Designing a minibinder against a DUF3019 domain-containing protein

Our target is a DUF3019 domain-containing protein from Alteromonadales.

Target sequence: MSSAYAANHSRKENELLVTPKRCVALRKGQTCYQQVTFKWHQEELGDYCLVELSELRNVECWTQVNNAEFSFDFQSDSTRHYALRKSKQNNNIATVIITVSWVFESSKRPKSRWKLF

Starting binder sequence: PPPPPAAAAGETAEERRRRLAFYQRQIQQIIEAIRVLLEERARGGLSAEEERQIEELLAILIEQLINLLAA

Every structure and outcome here is a model's prediction, and none comes from an experiment.

Mutant 1. The Ala33→Thr, Asn67→Gln mutant, set against the starting design, is predicted to be a stronger binder. On the binder's first helix, alanine only grazes target Leu26, while threonine also brushes target Val103. Position 67, on the second helix, has no lasting contact either way. Threonine may fill a little more space, but we cannot separate the swaps. Both go into the parent sequence, our best design so far.

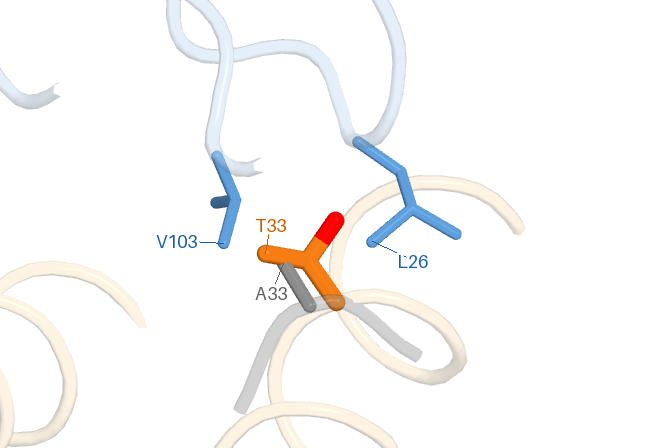
Ala33→Thr beside target Leu26 and Val103, with the old side chain gray, the new one orange and the target's residues blue. Each close-up shows one of several predicted models, with close polar atoms joined by dashes; the description keeps to bonds found in a majority of the models.

Mutant 2. The modelled complex with the Phe22→Val mutant holds together less tightly than that of the parent sequence. Binder Phe22, on the first helix, lies across target Tyr33, Gln34, Gln35, Asp73 and Phe74. Of these, valine reaches only Asp73, and binder Glu40 also loses target Trp114. Valine is probably too small for so broad a patch, and we keep phenylalanine.

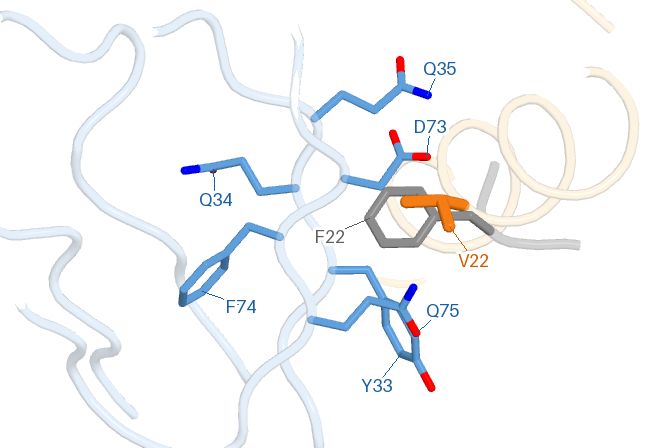
Phe22→Val with target Tyr33 to Gln35 and Asp73 to Gln75.

Mutant 3. Computed against the parent sequence, Pro5→Leu comes out flat for binding. This position sits in a loop near the binder's N terminus, where neither side chain settles against the target, so proline stays.

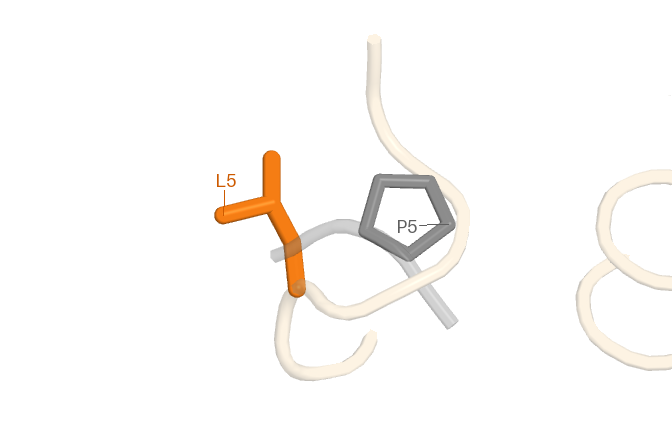
Pro5→Leu, with no target residue near enough to draw.

Mutant 4. For predicted binding, Phe22→Tyr with Val36→Ile is highly detrimental. Both sit on the first helix, where Phe22 covers its broad patch and Val36 rests against target Leu26 and Phe104. The swaps add just a hydroxyl and a methyl group, yet the mutant cannot be placed reliably on the target. Crowding is possible at either site, but we have no new contacts to judge by. We keep neither swap.

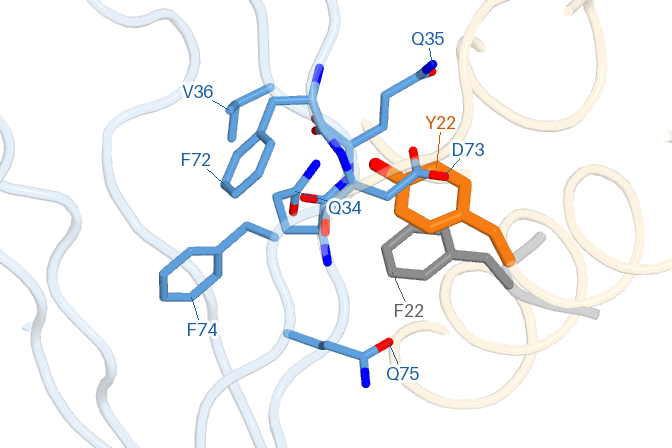
Phe22→Tyr, laid onto the parent's pose, near target Gln34, Gln35, Asp73 and Phe74.

Mutant 5. Put Phe22→Met, Gln29→Val and Ile60→Leu in the binder, and we expect a far poorer binder than the parent sequence. Gln29, on the binder's first helix, hydrogen-bonds to the backbone of target Thr31 and Tyr33, which a valine side chain cannot do. Methionine gives up the ring at 22, while Ile60, on the second helix, only skims target Arg22 to begin with. No trustworthy complex emerges to tell us which change matters, and we drop all three.

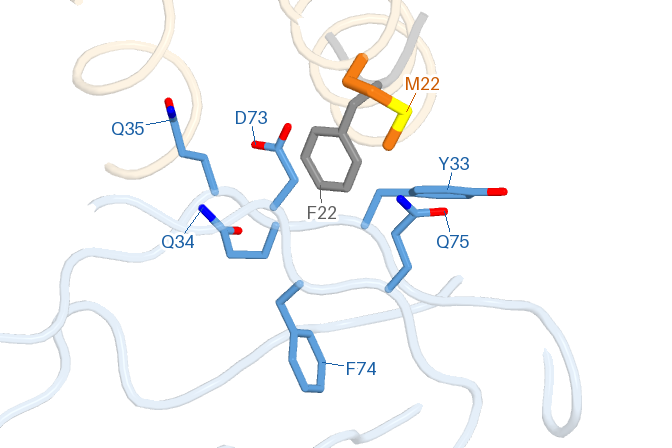
Phe22→Met among target Tyr33 to Gln35 and Asp73 to Gln75.

Mutant 6. So, Arg25→Tyr, Glu32→Met and Glu50→Val versus the parent sequence: the mutant is predicted to bind far more weakly. In the parent's first helix, Arg25 leans on target Tyr33 and Glu32 grazes target Leu26. In its second, Glu50 meets target Trp114. Hydrophobic side chains might seem to suit such neighbors, but the mutant's position on the target becomes uncertain, so contacts cannot explain the loss. The charged residues stay.

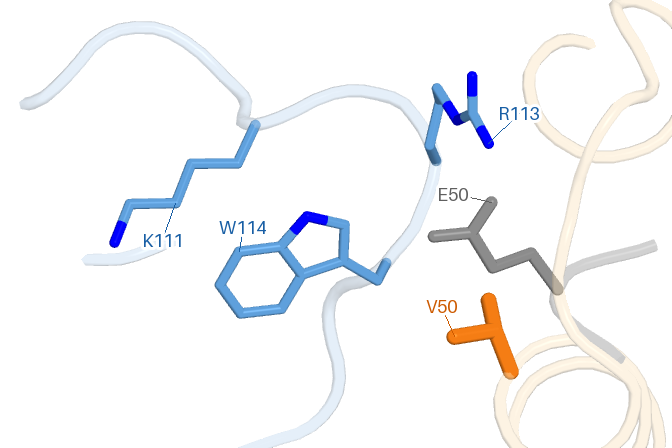
Glu50→Val near target Lys111, Arg113 and Trp114.

Mutant 7. The Phe22→Ile, Gln26→Met, Gln29→Leu mutant, set against the parent sequence, is a much weaker binder in the prediction. Gln26, on the binder's first helix, normally lies against target Tyr33 and Gln34 and hydrogen-bonds to the backbone of target Gln35. These swaps remove its amide, the amide at 29 and the ring at 22, and no dependable binding mode remains. Plausibly the target's backbone needs polar partners here, though no swap is tested alone. We discard the set.

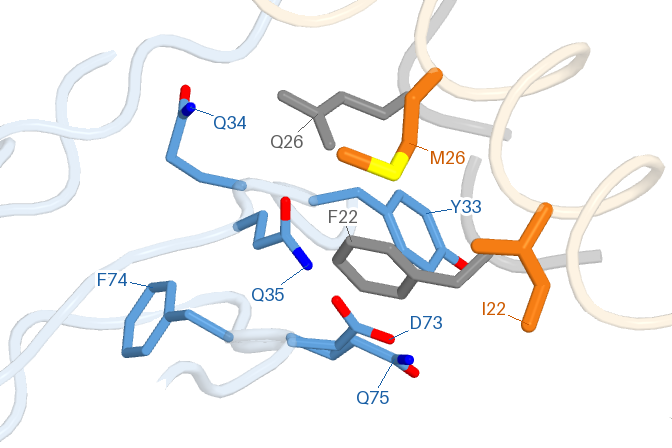
Gln26→Met and Phe22→Ile facing target Tyr33 to Gln35 and Asp73 to Gln75.

Mutant 8. The complex with the Ile54→Tyr mutant is modelled as about as tight as the parent's. Isoleucine, on the second helix, sits against target Trp114, whereas tyrosine lightly touches target Val103 and Phe104. The binder shifts, and its Glu40 and Glu50 lose the tryptophan too. That this costs nothing evident suggests some freedom at this end of the interface. With no gain, we keep isoleucine.

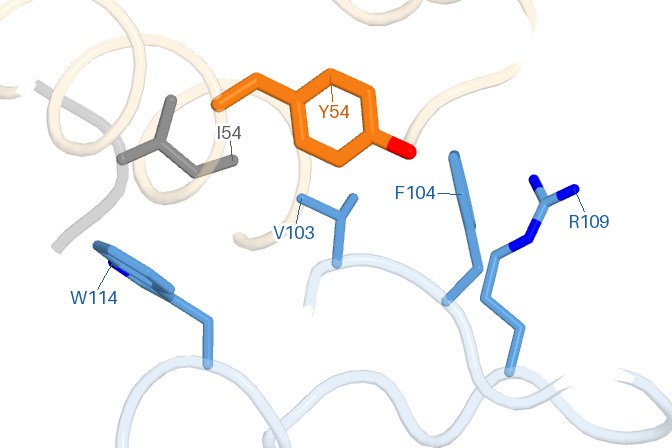
Ile54→Tyr with target Val103, Phe104, Arg109 and Trp114.

Mutant 9. We compute Phe22→His, Glu40→Met and Gln53→Met against the parent sequence, and the outcome is negative for binding. Histidine keeps target Tyr33, Gln34 and Asp73 and hydrogen-bonds to the backbone of target Phe74, but loses target Gln35. Met40, on the binder's first helix, adds target Phe104 to Trp114, and position 53, on the second, stays against target Leu116. Binder Gln29 also trades a backbone partner, target Thr31, for Val24. Perhaps the smaller, more polar ring suits position 22 less well, but the swaps are confounded, and none is kept.

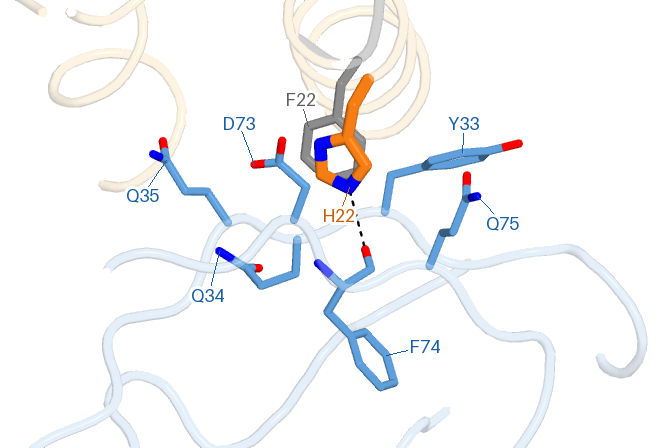
Phe22→His beside target Tyr33 to Gln35 and Asp73 to Gln75.

Mutant 10. For predicted binding to the target, Gln64→Asn is highly beneficial. In the parent's second helix, glutamine hydrogen-bonds to target Gln34. Asparagine keeps that bond, adds one to the backbone of target Arg22 and nestles against target Pro20. Elsewhere, binder Phe22, Leu57 and Ile60 pick up target Gln75, Leu116 and Val24, respectively. The same amide on a shorter side chain probably lets the helix sit closer. This single swap earns the credit and joins the parent sequence.

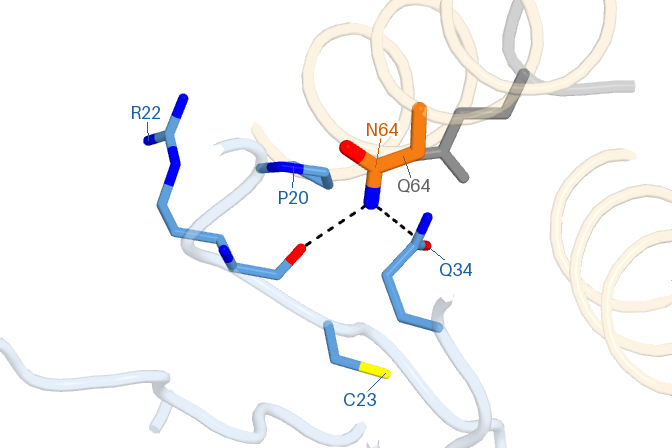
Gln64→Asn among target Pro20, Arg22, Cys23 and Gln34.

Mutant 11. With Gln26→Arg and Gln67→Met, we expect a much poorer binder than the parent sequence. Arginine hydrogen-bonds to target Gln34 but gives up the bond to the backbone of target Gln35. Binder Gln67 now rests on target Pro20, whereas methionine only brushes it and target Thr19. Notice that binder Asn64 also loses target Pro20 and Gln34, so arginine may be competing for the latter. We leave both swaps behind.

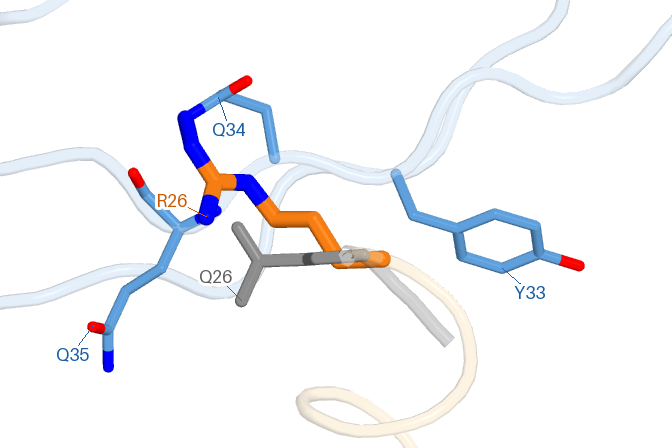
Gln26→Arg next to target Tyr33, Gln34 and Gln35.

Mutant 12. So, Phe22→Tyr, Ile60→Met and Asn64→Val versus the parent sequence: computed binding is far weaker. Valine cannot make the side-chain hydrogen bonds of binder Asn64, and methionine replaces a branched residue lying against target Arg22 and Val24. As in mutant 4, a design with tyrosine at 22 finds no convincing placement, which casts suspicion on that swap without isolating it. The parent stands.

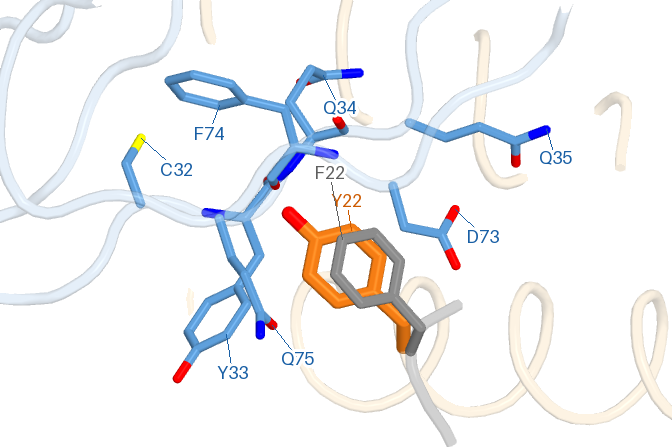
Phe22→Tyr, laid onto the parent's pose, with target Cys32 to Gln35 and Asp73 to Gln75.

Mutant 13. The Phe22→Leu mutant, set against the parent sequence, is predicted to be a weaker binder. Phenylalanine spans target Tyr33, Gln34, Gln35, Asp73 and Gln75, while leucine scarcely reaches the last two. Binder Leu37 and Leu57 also lose target Trp114 and Leu116, respectively. Together with valine, this suggests that the site needs a broad, flat ring as well as hydrophobicity. Phenylalanine stays.

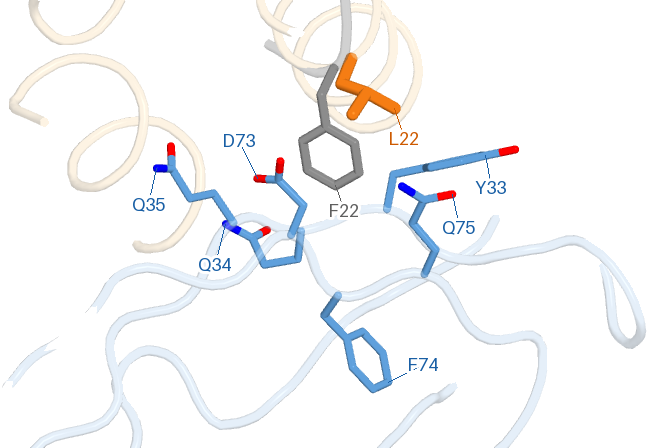
Phe22→Leu facing target Tyr33 to Gln35 and Asp73 to Gln75.

Mutant 14. The modelled complex with the Asn64→Asp, Gln67→Glu mutant is far less tight than the parent's. Both residues border target Pro20, and each keeps roughly its shape while gaining a negative charge. Aspartate's side chain also cannot donate a hydrogen bond, which the backbone of target Arg22 may require. That remains an inference, since the mutant has no reliable bound arrangement. We keep the amides.

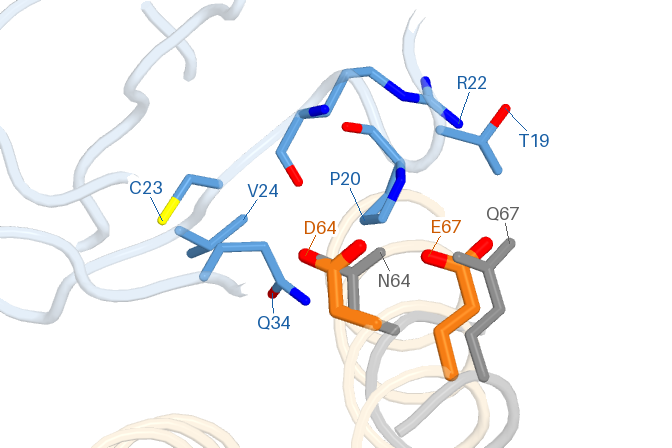
Asn64→Asp and Gln67→Glu, laid onto the parent's pose, near target Thr19, Pro20, Arg22 and Gln34.

Mutant 15. Computed against the parent sequence, Gln53→Arg, Gln67→Leu and Ala71→Gln come out positive for binding. At 53, glutamine only skims target Trp114 and Leu116, whereas arginine lies against the tryptophan, a common partner for it. Leucine keeps the contact with target Pro20. At the binder's C terminus, where alanine has no regular partner, glutamine hydrogen-bonds to target Gln35. Binder Glu63 gains a salt bridge with target Arg22 and binder Leu57 reaches target Val103, though binder Leu37 loses the tryptophan. We cannot divide the credit, and all three swaps enter the parent sequence.

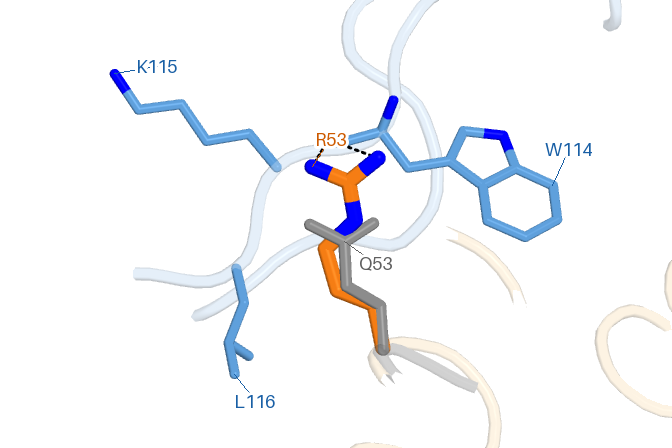
Gln53→Arg beside target Trp114, Lys115 and Leu116.

Mutant 16. For predicted binding, the combination of Ile27→Leu, Glu40→Met and Leu67→Asn is about neutral. Position 27, on the first helix, has no stable contact either way. Methionine keeps target Phe104 and trades target Trp114 for Val103, while asparagine only grazes target Thr19 and Pro20. Binder Gln26 fits less closely against target Gln35, and binder Ile54 loses the tryptophan. These changes may be minor or may offset one another, and we adopt none.

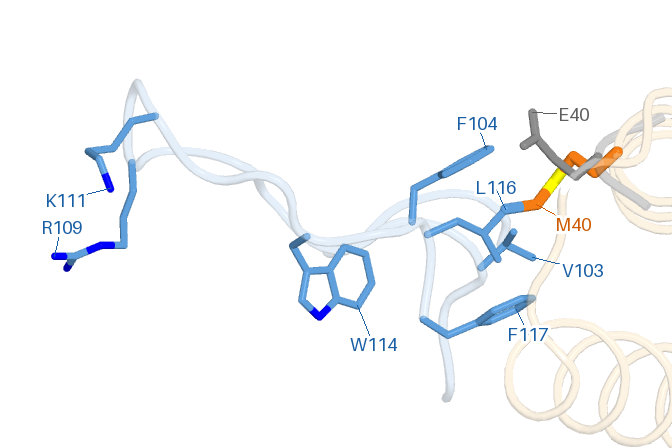
Glu40→Met near target Val103, Phe104, Trp114 and Leu116.

Mutant 17. Put Gln29→Leu, Leu37→Asp and Leu61→Phe in the binder, and we expect far poorer binding than with the parent sequence. The first swap removes the amide that bonds to the backbone of target Thr31 and Tyr33. The second puts a charge where the first helix meets target Val103, and the third adds bulk where the second helix meets target Val24. Any could be responsible, and there is no credible complex to inspect. We discard them all.

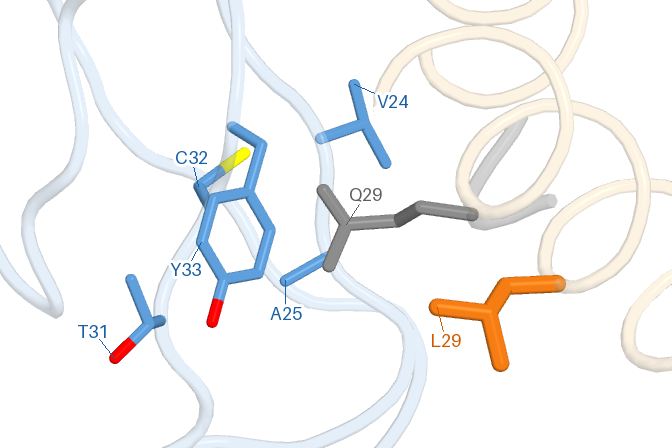
Gln29→Leu, laid onto the parent's pose, with target Val24, Ala25 and Thr31 to Tyr33.

Our best design, then, is mutant 15, which is predicted to bind far better than the start. It carries Ala33→Thr, Gln53→Arg, Gln64→Asn, Asn67→Leu and Ala71→Gln.

Final binder sequence: PPPPPAAAAGETAEERRRRLAFYQRQIQQIIETIRVLLEERARGGLSAEEERRIEELLAILIENLILLLAQ

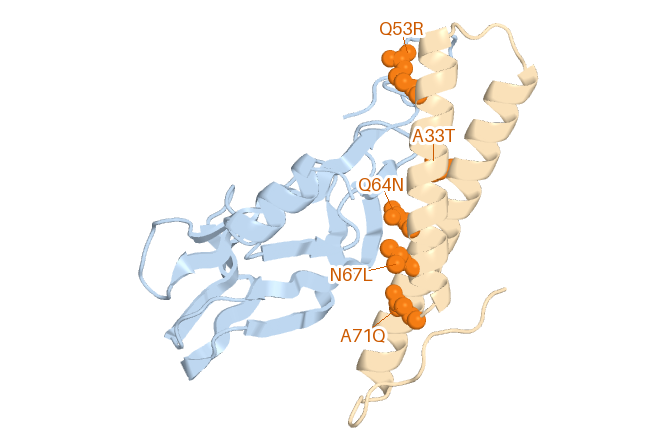
The whole final complex, with the target pale blue, the binder pale orange and the side chains that differ from the start as orange spheres.

So what does this target want? The predictions favor phenylalanine at binder position 22, spread over the target strands that carry Tyr33 to Gln35 and Asp73 to Gln75. They also favor neutral amides that reach the target's backbone: glutamine at binder positions 26 and 29, and asparagine at 64. Phe22 and Asn64 are the binder's best-supported choices, because single swaps test them.

Around that core, the predictions favor keeping aliphatic side chains at binder positions 36, 37, 57, 60 and 61, against target Val24, Leu26, Val103 and Phe104. Binder Thr33, Arg53, Leu67 and Gln71 belong to the preferred design, but each arrives with other swaps, and positions 40, 54 and 67 appear to allow some variety.

The predictions discourage shrinking the binder's side chain at 22. With less certainty about individual causes, they also discourage tyrosine or histidine there, arginine at 26, acids at 37, 64 and 67, and hydrophobic replacements for the amides at 26, 29 and 64 or for the charged set at 25, 32 and 50.